A nanobody against the helical face of a bacterial phasin family protein

We began with a glycine. It sat on a target helix among leucine, isoleucine and valine, and because it has no side chain it left a shallow spot in an otherwise greasy surface. The target was a phasin family protein from bacteria, a family best known for coating the storage granules in which bacteria keep polyester. The binder was a nanobody, a single antibody domain with three variable loops, CDR1 to CDR3.

Every structure and every binding effect described here was a computed estimate, and only experiments could confirm them.

The target, possibly one domain of a longer protein, read: MDTLEQIGHLVMAALAKARELKMFVLDSESRQKVEELMKTAKDSSQKIDALTEATATNGKLDKAMVDSALDRILAAMKGVNEELDRLLAKARG

The starting nanobody read: QVQLVETGGGLVQAGGSLRLSCAASGNISGIKSMGWYRQAPGKQRELVAAISSNGITNYADSVQGRFTISRDNAKNAVYLQMNSLTPEDTAVYFCNANEKIFAIDDGSSGYWGQGTQVTVSS

Co-folded model of the target and the binder:
């Protein structure tokens, strides 16, 4: 599924960016923002697991509701990656 | 409890190929993704490729287009075909099995193999 694949790519990208940010000395505001962004990524991953489990056990979930939930998760993960990019740019100088 | 057995590592010249295999056994009913991480000396472990139980594949940018992850559900095994290898791919490669479709951890969760060395010479 294209949306799930995109979410997975963004999850991997967020992990890589957070790993890179650990190489810098960040101010407290930036450290707190990274923590908030990674919590959003973890919550997004948990929502995917819950949605997939509900689909497997129910089998008749409304496709439009599933698609809408996935689109919201995708948008959240895009936002996470954009903010991590801004933090990397700030850290690099 | 899940056991993972990796095979296929070794020494190869740059531009060459290797195929890694990882077979899972034990209580595997809860496993929702499998994948490969790698760790070079002095570096943090990084996710290389993953495949979910519903067939979604994801790759690190550095290996996209050169590596292919695949799965054999009958054998509970995953494979990593590594093409166009460079010395920068030199690392210990670890198989991971996870109960989440997308693990957002630093490699600390799930079940791990013992690792297989891949060395790419110039």
């Amino acid at each position: 599924m294209d949306t799930l694949e995109q979410i997975g790519h963004l999850v991997m990208a967020a992990l890589a960016k957070a790993r890179e940010l650990k190489m810098f000395v960040l101010d407290s505001e930036s450290r707190q923002k990274v923590e908030e962004l990674m919590k959003t990524a973890k919550d997004s991953s948990q929502k995917i697991d819950a949605l997939t489990e509900a689909t497997a056990t129910n089998g008749k979930l409304d496709k439009a509701m599933v698609d809408s939930a996935l689109d919201r998760i995708l948008a959240a993960m895009k936002g996470v990656n954009e903010e991590l990019d801004r933090l990397l740019a700030k850290a690099r100088g | 409890q899940v056991q993972l057995v990796e095979t296929g590592g070794g020494l190869v010249q740059a531009g060459g190929s290797l195929r890694l295999s990882c077979a899972a056994s034990g209580n595997i009913s809860g496993i929702k993704s499998m994948g490969w991480y790698r760790q070079a000396p002095g570096k943090q472990r990084e996710l290389v490729a993953a495949i979910s139980s519903n067939g979604i594949t994801n790759y690190a940018d550095s290996v996209q287009g050169r590596f292919t992850i695949s799965r054999d559900n009958a054998k509970n095994a995953v494979y990593l075909q590594m093409n166009s290898l460079t010395p920068e791919d030199t690392a210990v490669y670890f198989c991971n099995a996870n109960e989440k479709i997308f693990a957002i951890d630093d490699g600390s969760s799930g079940y791990w193999g013992q690792g297989t060395q891949v060395t790419v010479s110039s």

Residues were counted straight along each chain, not by an antibody numbering scheme. The glycine was the target's G8, with L4, I7 and V11 close by. Near them ran a second helical stretch, from M38 through S45 and I48 to T52. In the starting model, the binder's F102, in CDR3, filled the space between the two, touching L4, I7, G8, V11 and I48, while its backbone hydrogen-bonded to S45. Also in CDR3, I104 reached V11, L15, M38, A41 and K42, I101 lay against I48 and T52, and K100 formed a salt bridge with D49. From CDR2, I56 met L4 and E5, and N58 met G8 and M12. The framework added L47 against M12, and Q44 and E46 beside R19, with E46 salt-bridged to it. Each variant below was compared with the working design, meaning the best one up to that point.

1. The first variant carried two changes, N58Y in CDR2 and F102D in CDR3. N58 had touched the target's G8 and M12, and F102 had filled the greasy space around G8. Predicted binding was greatly reduced, and the starting design remained the working design. Neither new side chain could be placed reliably in the model. The aspartate probably hurt, since a charged group suits a nonpolar pocket poorly, but the tyrosine came with it and the two effects could not be separated.

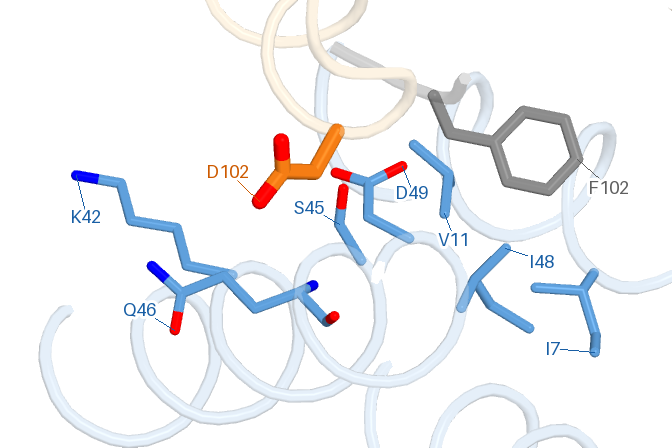
F102D, with the old side chain in gray, the new one in orange and target residues, including I7, V11 and I48, in blue, laid onto the earlier design's pose. The close-ups each come from a single predicted structure, whose polar contacts are dashed; the text follows the consensus of the predictions, so the two can differ.

2. The next variant paired Y59G in CDR2 with F102Y in CDR3. Y59 had made only light contact with the target's M12, whereas F102 held its central place among L4, I7, G8, V11 and I48. Computed binding went down sharply, so neither change was kept. The model gave no dependable position for either new residue. Tyrosine keeps the aromatic ring but adds a polar hydroxyl, which may have sat badly among nonpolar neighbors. Losing the tyrosine at 59 could have mattered too.

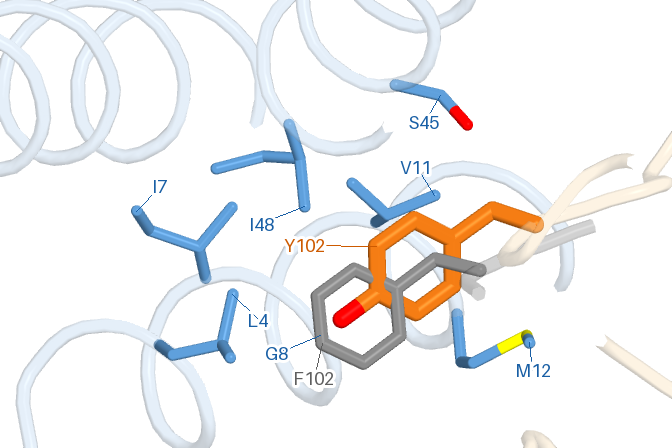
F102Y beside the target's L4, I7, G8, V11 and I48.

3. Here I101V was combined with S109G, both in CDR3. I101 had rested on the target's I48 and T52, with its backbone hydrogen-bonded to D49, and S109 had no steady contact with the target. Predicted affinity was essentially unchanged, and the working design stayed as it was. V101 kept every one of the old contacts, and G109, like the serine, had none. Valine is slightly smaller than isoleucine but just as nonpolar, which probably explains why the contacts survived.

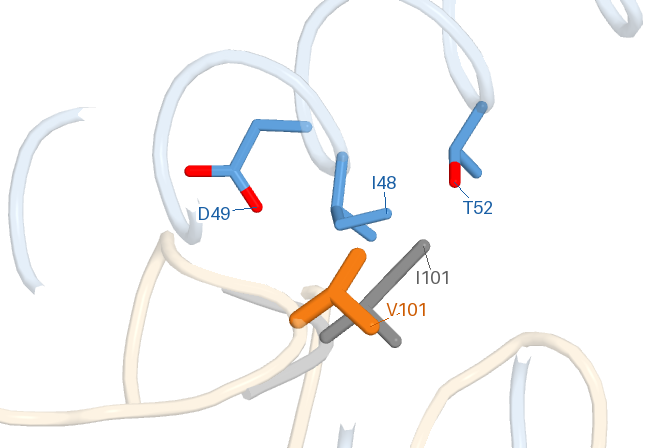
I101V beside the target's I48, D49 and T52.

4. Two CDR2 changes came next, I56F and Y59Q. I56 had lain against the target's L4 and E5, and Y59 had brushed M12. This variant was predicted to bind much worse, and both changes were dropped. Neither new side chain settled into a trustworthy position. Phenylalanine is bulkier than isoleucine and may have been hard to fit, but the glutamine also removed an aromatic ring, so the blame could not be assigned.

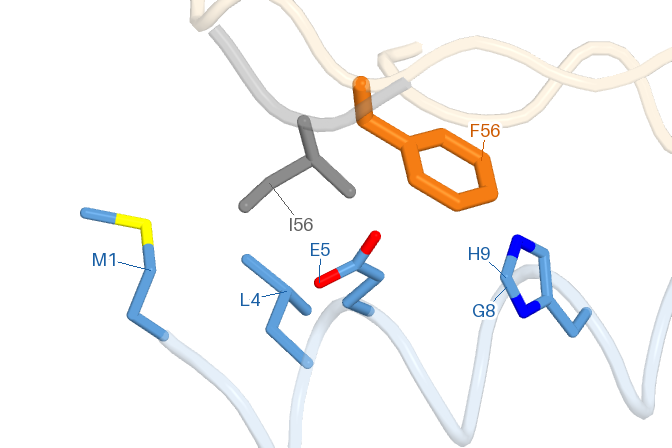
I56F beside the target's L4, E5 and G8.

5. This variant brought back I101V, now with I104V, also in CDR3. I101 had the contacts already described, and I104 had reached the target's V11, L15, M38, A41 and K42. Predicted binding improved, and both changes were carried forward. V101 again kept its contacts, while V104 touched only A41 and K42. Fewer contacts do not explain a gain. A smaller side chain may have relieved some crowding at 104, and since I101V had made no clear difference when paired with S109G, I104V was the likelier source, though not a proven one.

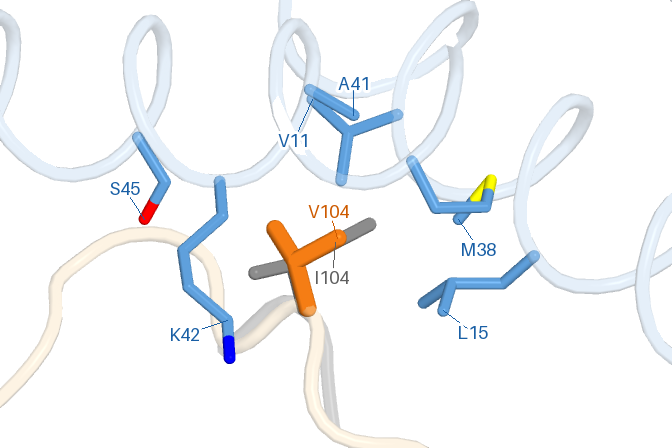
I104V beside the target's V11, L15, M38, A41 and K42.

6. V104P and D106I were then tried together in CDR3. In the working design V104 touched the target's A41 and K42, and D106 formed a salt bridge with K22. Computed binding fell a long way, and the valine and aspartate stayed. The model was unsure where either replacement belonged. Isoleucine carries no charge and so could not have replaced the salt bridge to K22, which may be part of the story. The proline's share remained unknown.

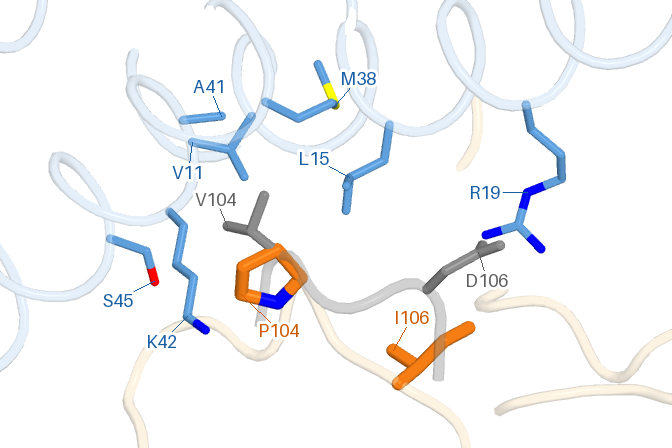
V104P and D106I beside the target's V11, L15, M38, A41 and K42.

7. S108T was a single change in CDR3, at a residue with no steady contact with the target. Predicted affinity increased, and T108 joined the working design. The threonine made no steady contact either, and elsewhere the binder's E46 no longer touched the target's R19. Nothing in the contacts explained the gain. Threonine is only slightly larger than serine and keeps its hydroxyl, so any benefit was probably indirect, perhaps through the loop itself.

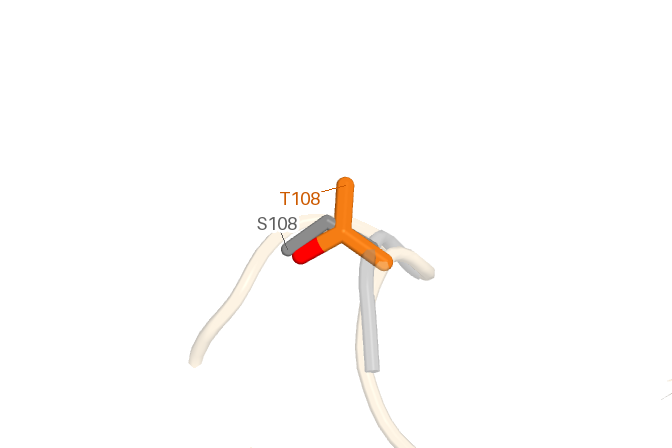
S108T, with no target residue close enough to be drawn.

8. Back in CDR2, N54R was paired with N58L. N54 had grazed the target's L4. N58 had touched G8 and M12, and in the working design its side chain also hydrogen-bonded to the backbone of H9. The pair was predicted to bind far worse, and both asparagines were retained. R54 only grazed L4 and T55, while L58 lay against G8, H9 and M12 without the hydrogen bond. Leucine cannot make that bond, but the arginine also added a charge, and the contacts did not show which change did the damage.

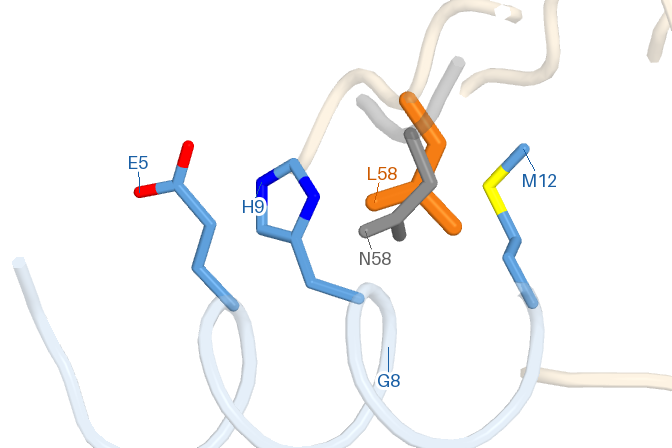
N58L beside the target's G8, H9 and M12.

9. F102L tested the central CDR3 position by itself. F102 was still touching the target's L4, I7, G8, V11 and I48, with its backbone bonded to S45. Without the phenylalanine, computed binding dropped steeply, and the change was rejected. The leucine had no reliable position in the model. It is nonpolar as well, so greasiness alone was evidently not enough. The likely loss was the size and flat aromatic ring of phenylalanine.

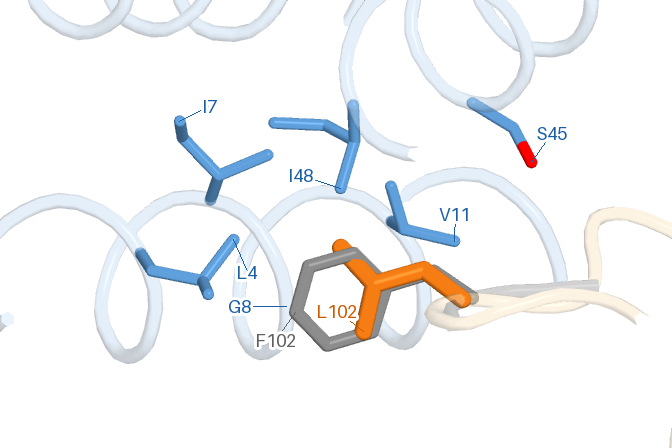
F102L beside the target's L4, I7, G8, V11 and I48.

10. E99H was a single change near the start of CDR3, where E99 had made only slight contact with the target's D49. Predicted binding was reduced, though not drastically, and E99 stayed. H99 made the same slight contact with D49, so the contacts gave no reason for the loss. Glutamate's negative charge was gone, and that may have mattered within the binder itself, but this was only a guess.

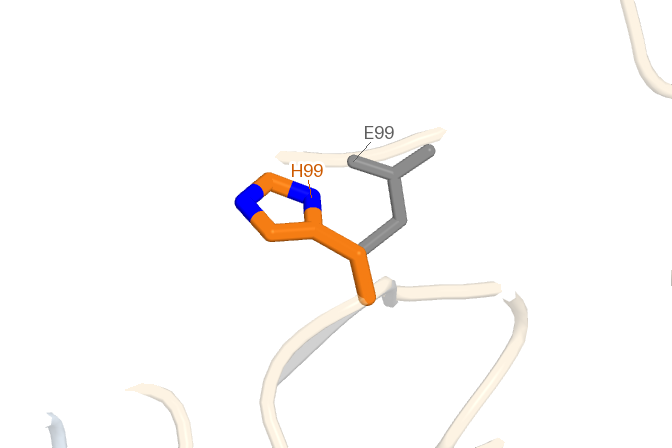
E99H, with no target residue close enough to be drawn.

11. D105W was also made alone in CDR3. D105 had lightly touched the target's L15. The tryptophan variant was predicted to bind much worse, so the aspartate was kept. The model could not place the new side chain with any assurance. Tryptophan is far larger than aspartate and uncharged, and the loop may have had no room for it.

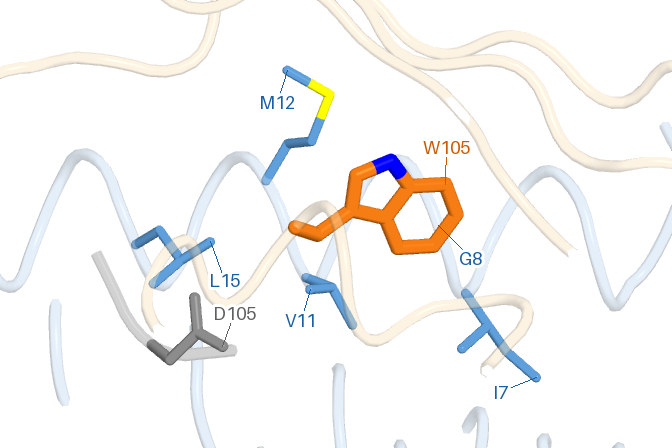
D105W beside the target's I7, G8, V11, M12 and L15, laid onto the earlier design's pose.

12. N58L returned, this time beside S52T, also in CDR2. N58 had touched the target's G8 and M12 and hydrogen-bonded to the backbone of H9, while S52 had no steady contact. Predicted binding improved, and both changes entered the working design. L58 touched G8, H9 and M12, exactly as it had beside R54, and T52 still reached nothing on the target. A nonpolar side chain plausibly suited M12 better than asparagine did. The comparison also cast suspicion on N54R in the earlier pair, although S52T may have helped here.

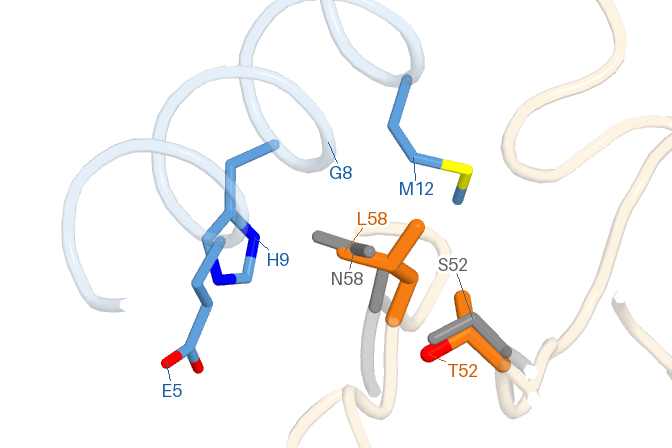
N58L and S52T beside the target's G8, H9 and M12.

13. F102Y was now tried without a partner. F102 held the same contacts as before, with L4, I7, G8, V11 and I48 around it and its backbone bonded to S45. Computed binding went down, by a clear but not extreme margin, and F102 was kept. Y102 was well placed this time. It still touched L4, I7, G8 and V11, kept the backbone bond to S45, and gained a side-chain hydrogen bond to the backbone of L4, but it lost I48. The extra polar group probably cost more in this nonpolar setting than its new bond returned.

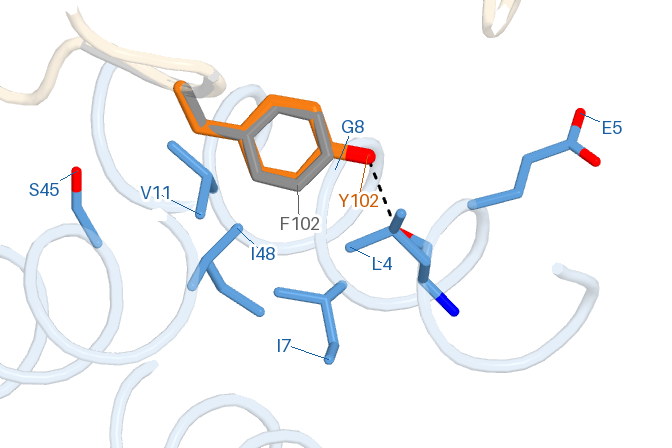
F102Y beside the target's L4, I7, G8, V11, S45 and I48.

14. N54T in CDR2 was joined to F102M in CDR3. N54 had only grazed the target's L4, and F102 occupied its usual pocket. The pair was predicted to bind far worse, and the working design was left alone. Neither new residue had a dependable position. Methionine is nonpolar but has no aromatic ring, which fits what happened with leucine, though N54T may have contributed.

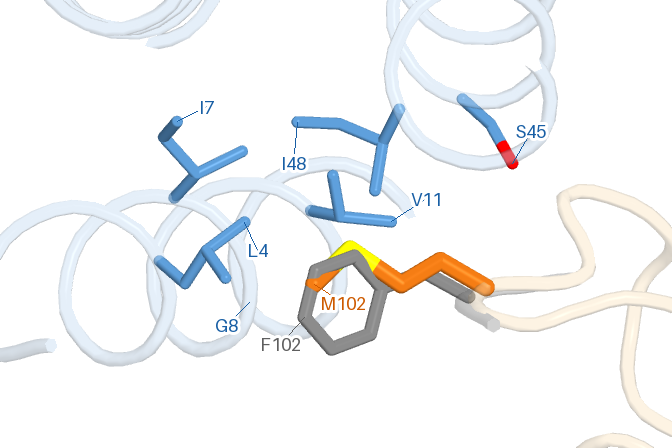
F102M beside the target's L4, I7, G8, V11 and I48.

15. L58A trimmed the CDR2 leucine that had been touching the target's G8, H9 and M12. Predicted affinity decreased greatly, and L58 stayed. A58 reached only M12. As this was the sole change, the loss belonged to this position, and the likely reason was simple: alanine is too short to cover the same surface.

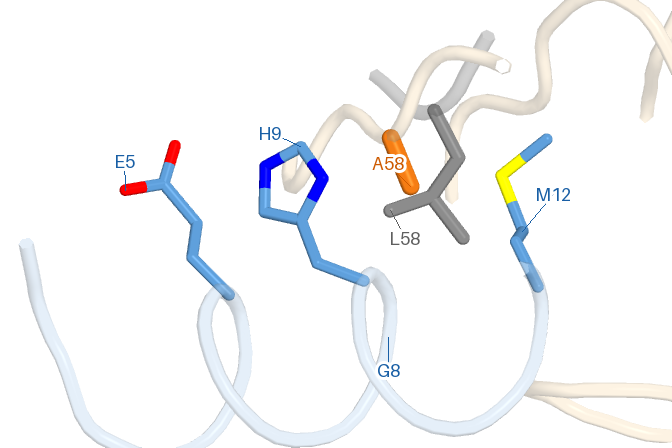
L58A beside the target's G8, H9 and M12.

16. K100I and V104F were combined in CDR3. By now K100 made only slight contact with the target's D49, and V104 touched A41 and K42. Computed binding dropped heavily, and neither change was kept. Several contacts were in fact gained: I100 lay against D49, F104 reached L15 and M38 as well as A41 and K42, and E46 formed a salt bridge with R19. In exchange, K32 lost T52, and V101 lost both I48 and T52. The bulk of phenylalanine may have shifted its neighbors, but the lost lysine charge near D49 could not be ruled out.

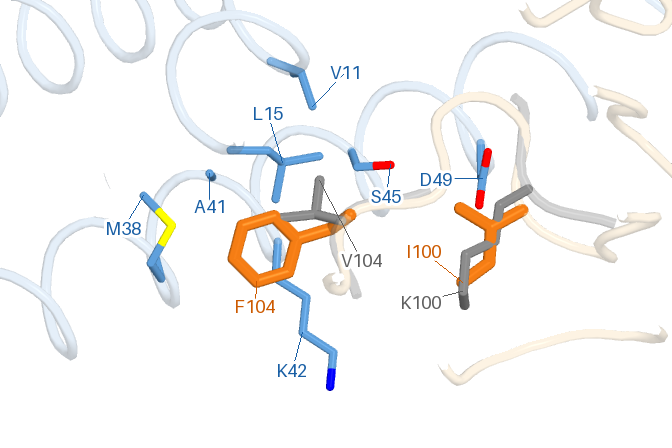
V104F and K100I beside the target's L15, M38, A41, K42 and D49.

17. V104E changed the same CDR3 valine alone, while it was touching the target's A41 and K42. This variant was predicted to bind far worse, so V104 remained. The model did not settle on a position for the glutamate. Its negative charge might have been expected to suit K42, but a charged side chain probably fared badly beside nonpolar neighbors such as A41.

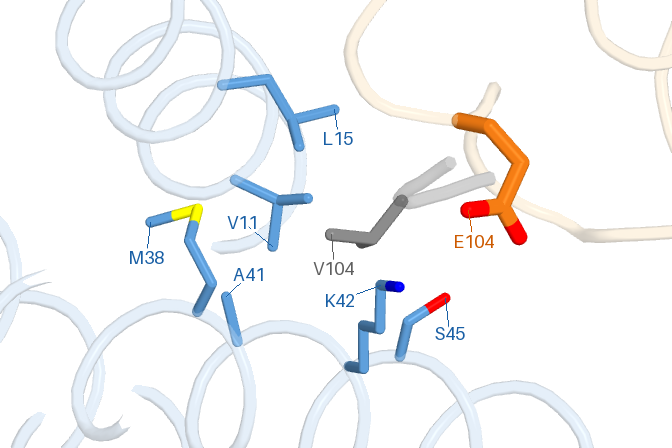
V104E beside the target's V11, L15, M38, A41 and K42.

18. I56F came back with L58Y, both in CDR2. I56 had lain against the target's L4 and E5, and L58 against G8, H9 and M12. Predicted binding was again greatly reduced, and both original residues were kept. F56 held on to L4 and E5, but Y58 touched only M12. E46 gained a salt bridge with R19, while K32 lost T52. Tyrosine, larger and more polar than leucine, may have been a poor match for the surface around G8, though F56 could have added to the loss.

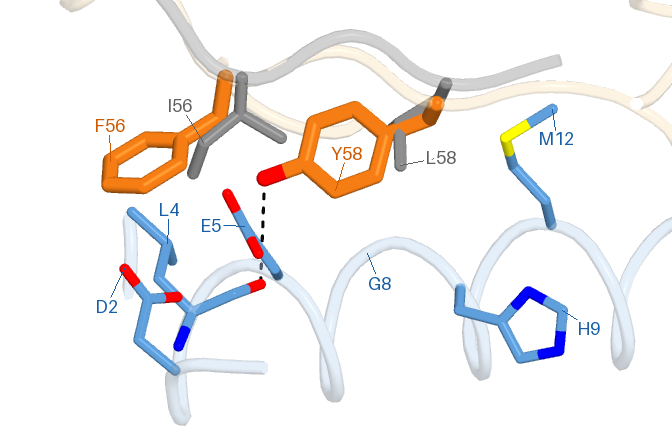
L58Y and I56F beside the target's L4, E5, G8, H9 and M12.

The best design overall was therefore the one that emerged from the twelfth variant, with S52T, N58L, I101V, I104V and S108T. It was predicted to bind far better than the start, and it read: QVQLVETGGGLVQAGGSLRLSCAASGNISGIKSMGWYRQAPGKQRELVAAITSNGITLYADSVQGRFTISRDNAKNAVYLQMNSLTPEDTAVYFCNANEKVFAVDDGTSGYWGQGTQVTVSS

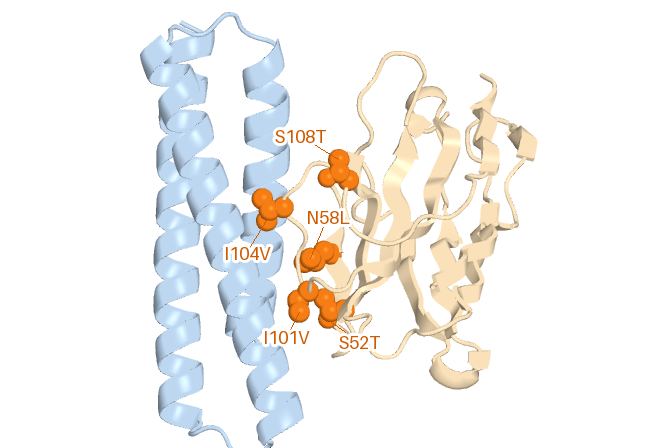
The whole final complex, with the target in pale blue, the binder in pale orange and the side chains that differ from the start as orange spheres.

What did this target want from a binder? Above all, the predictions favored phenylalanine at 102, in the pocket formed by L4, I7, G8, V11 and I48. Tyrosine and leucine each did worse there alone, and aspartate and methionine did worse in pairs. At 58 they favored leucine, long enough to cover G8, H9 and M12. Alanine was too little, and tyrosine failed in both of its pairs. At 104 they favored a small nonpolar residue, with valine probably better than isoleucine and glutamate clearly poor. Proline and phenylalanine also failed there, though never alone. At 101, valine or isoleucine could rest on I48 and T52. At 56, isoleucine met L4 and E5, and both pairs containing phenylalanine lost.

Around this greasy center, charge appeared useful at the edges. In the final model D106 paired with K22 and K32 with E53, although D106 was only ever changed alongside V104 and K32 was never changed. L47 on M12, and the backbones of Q44 and R45 at R19, completed the contacts and were likewise untested. The predictions advised against a tryptophan at 105 and, less strongly, a histidine at 99. The gain from S108T, a residue that touched nothing on the target, was a reminder that contacts did not explain everything.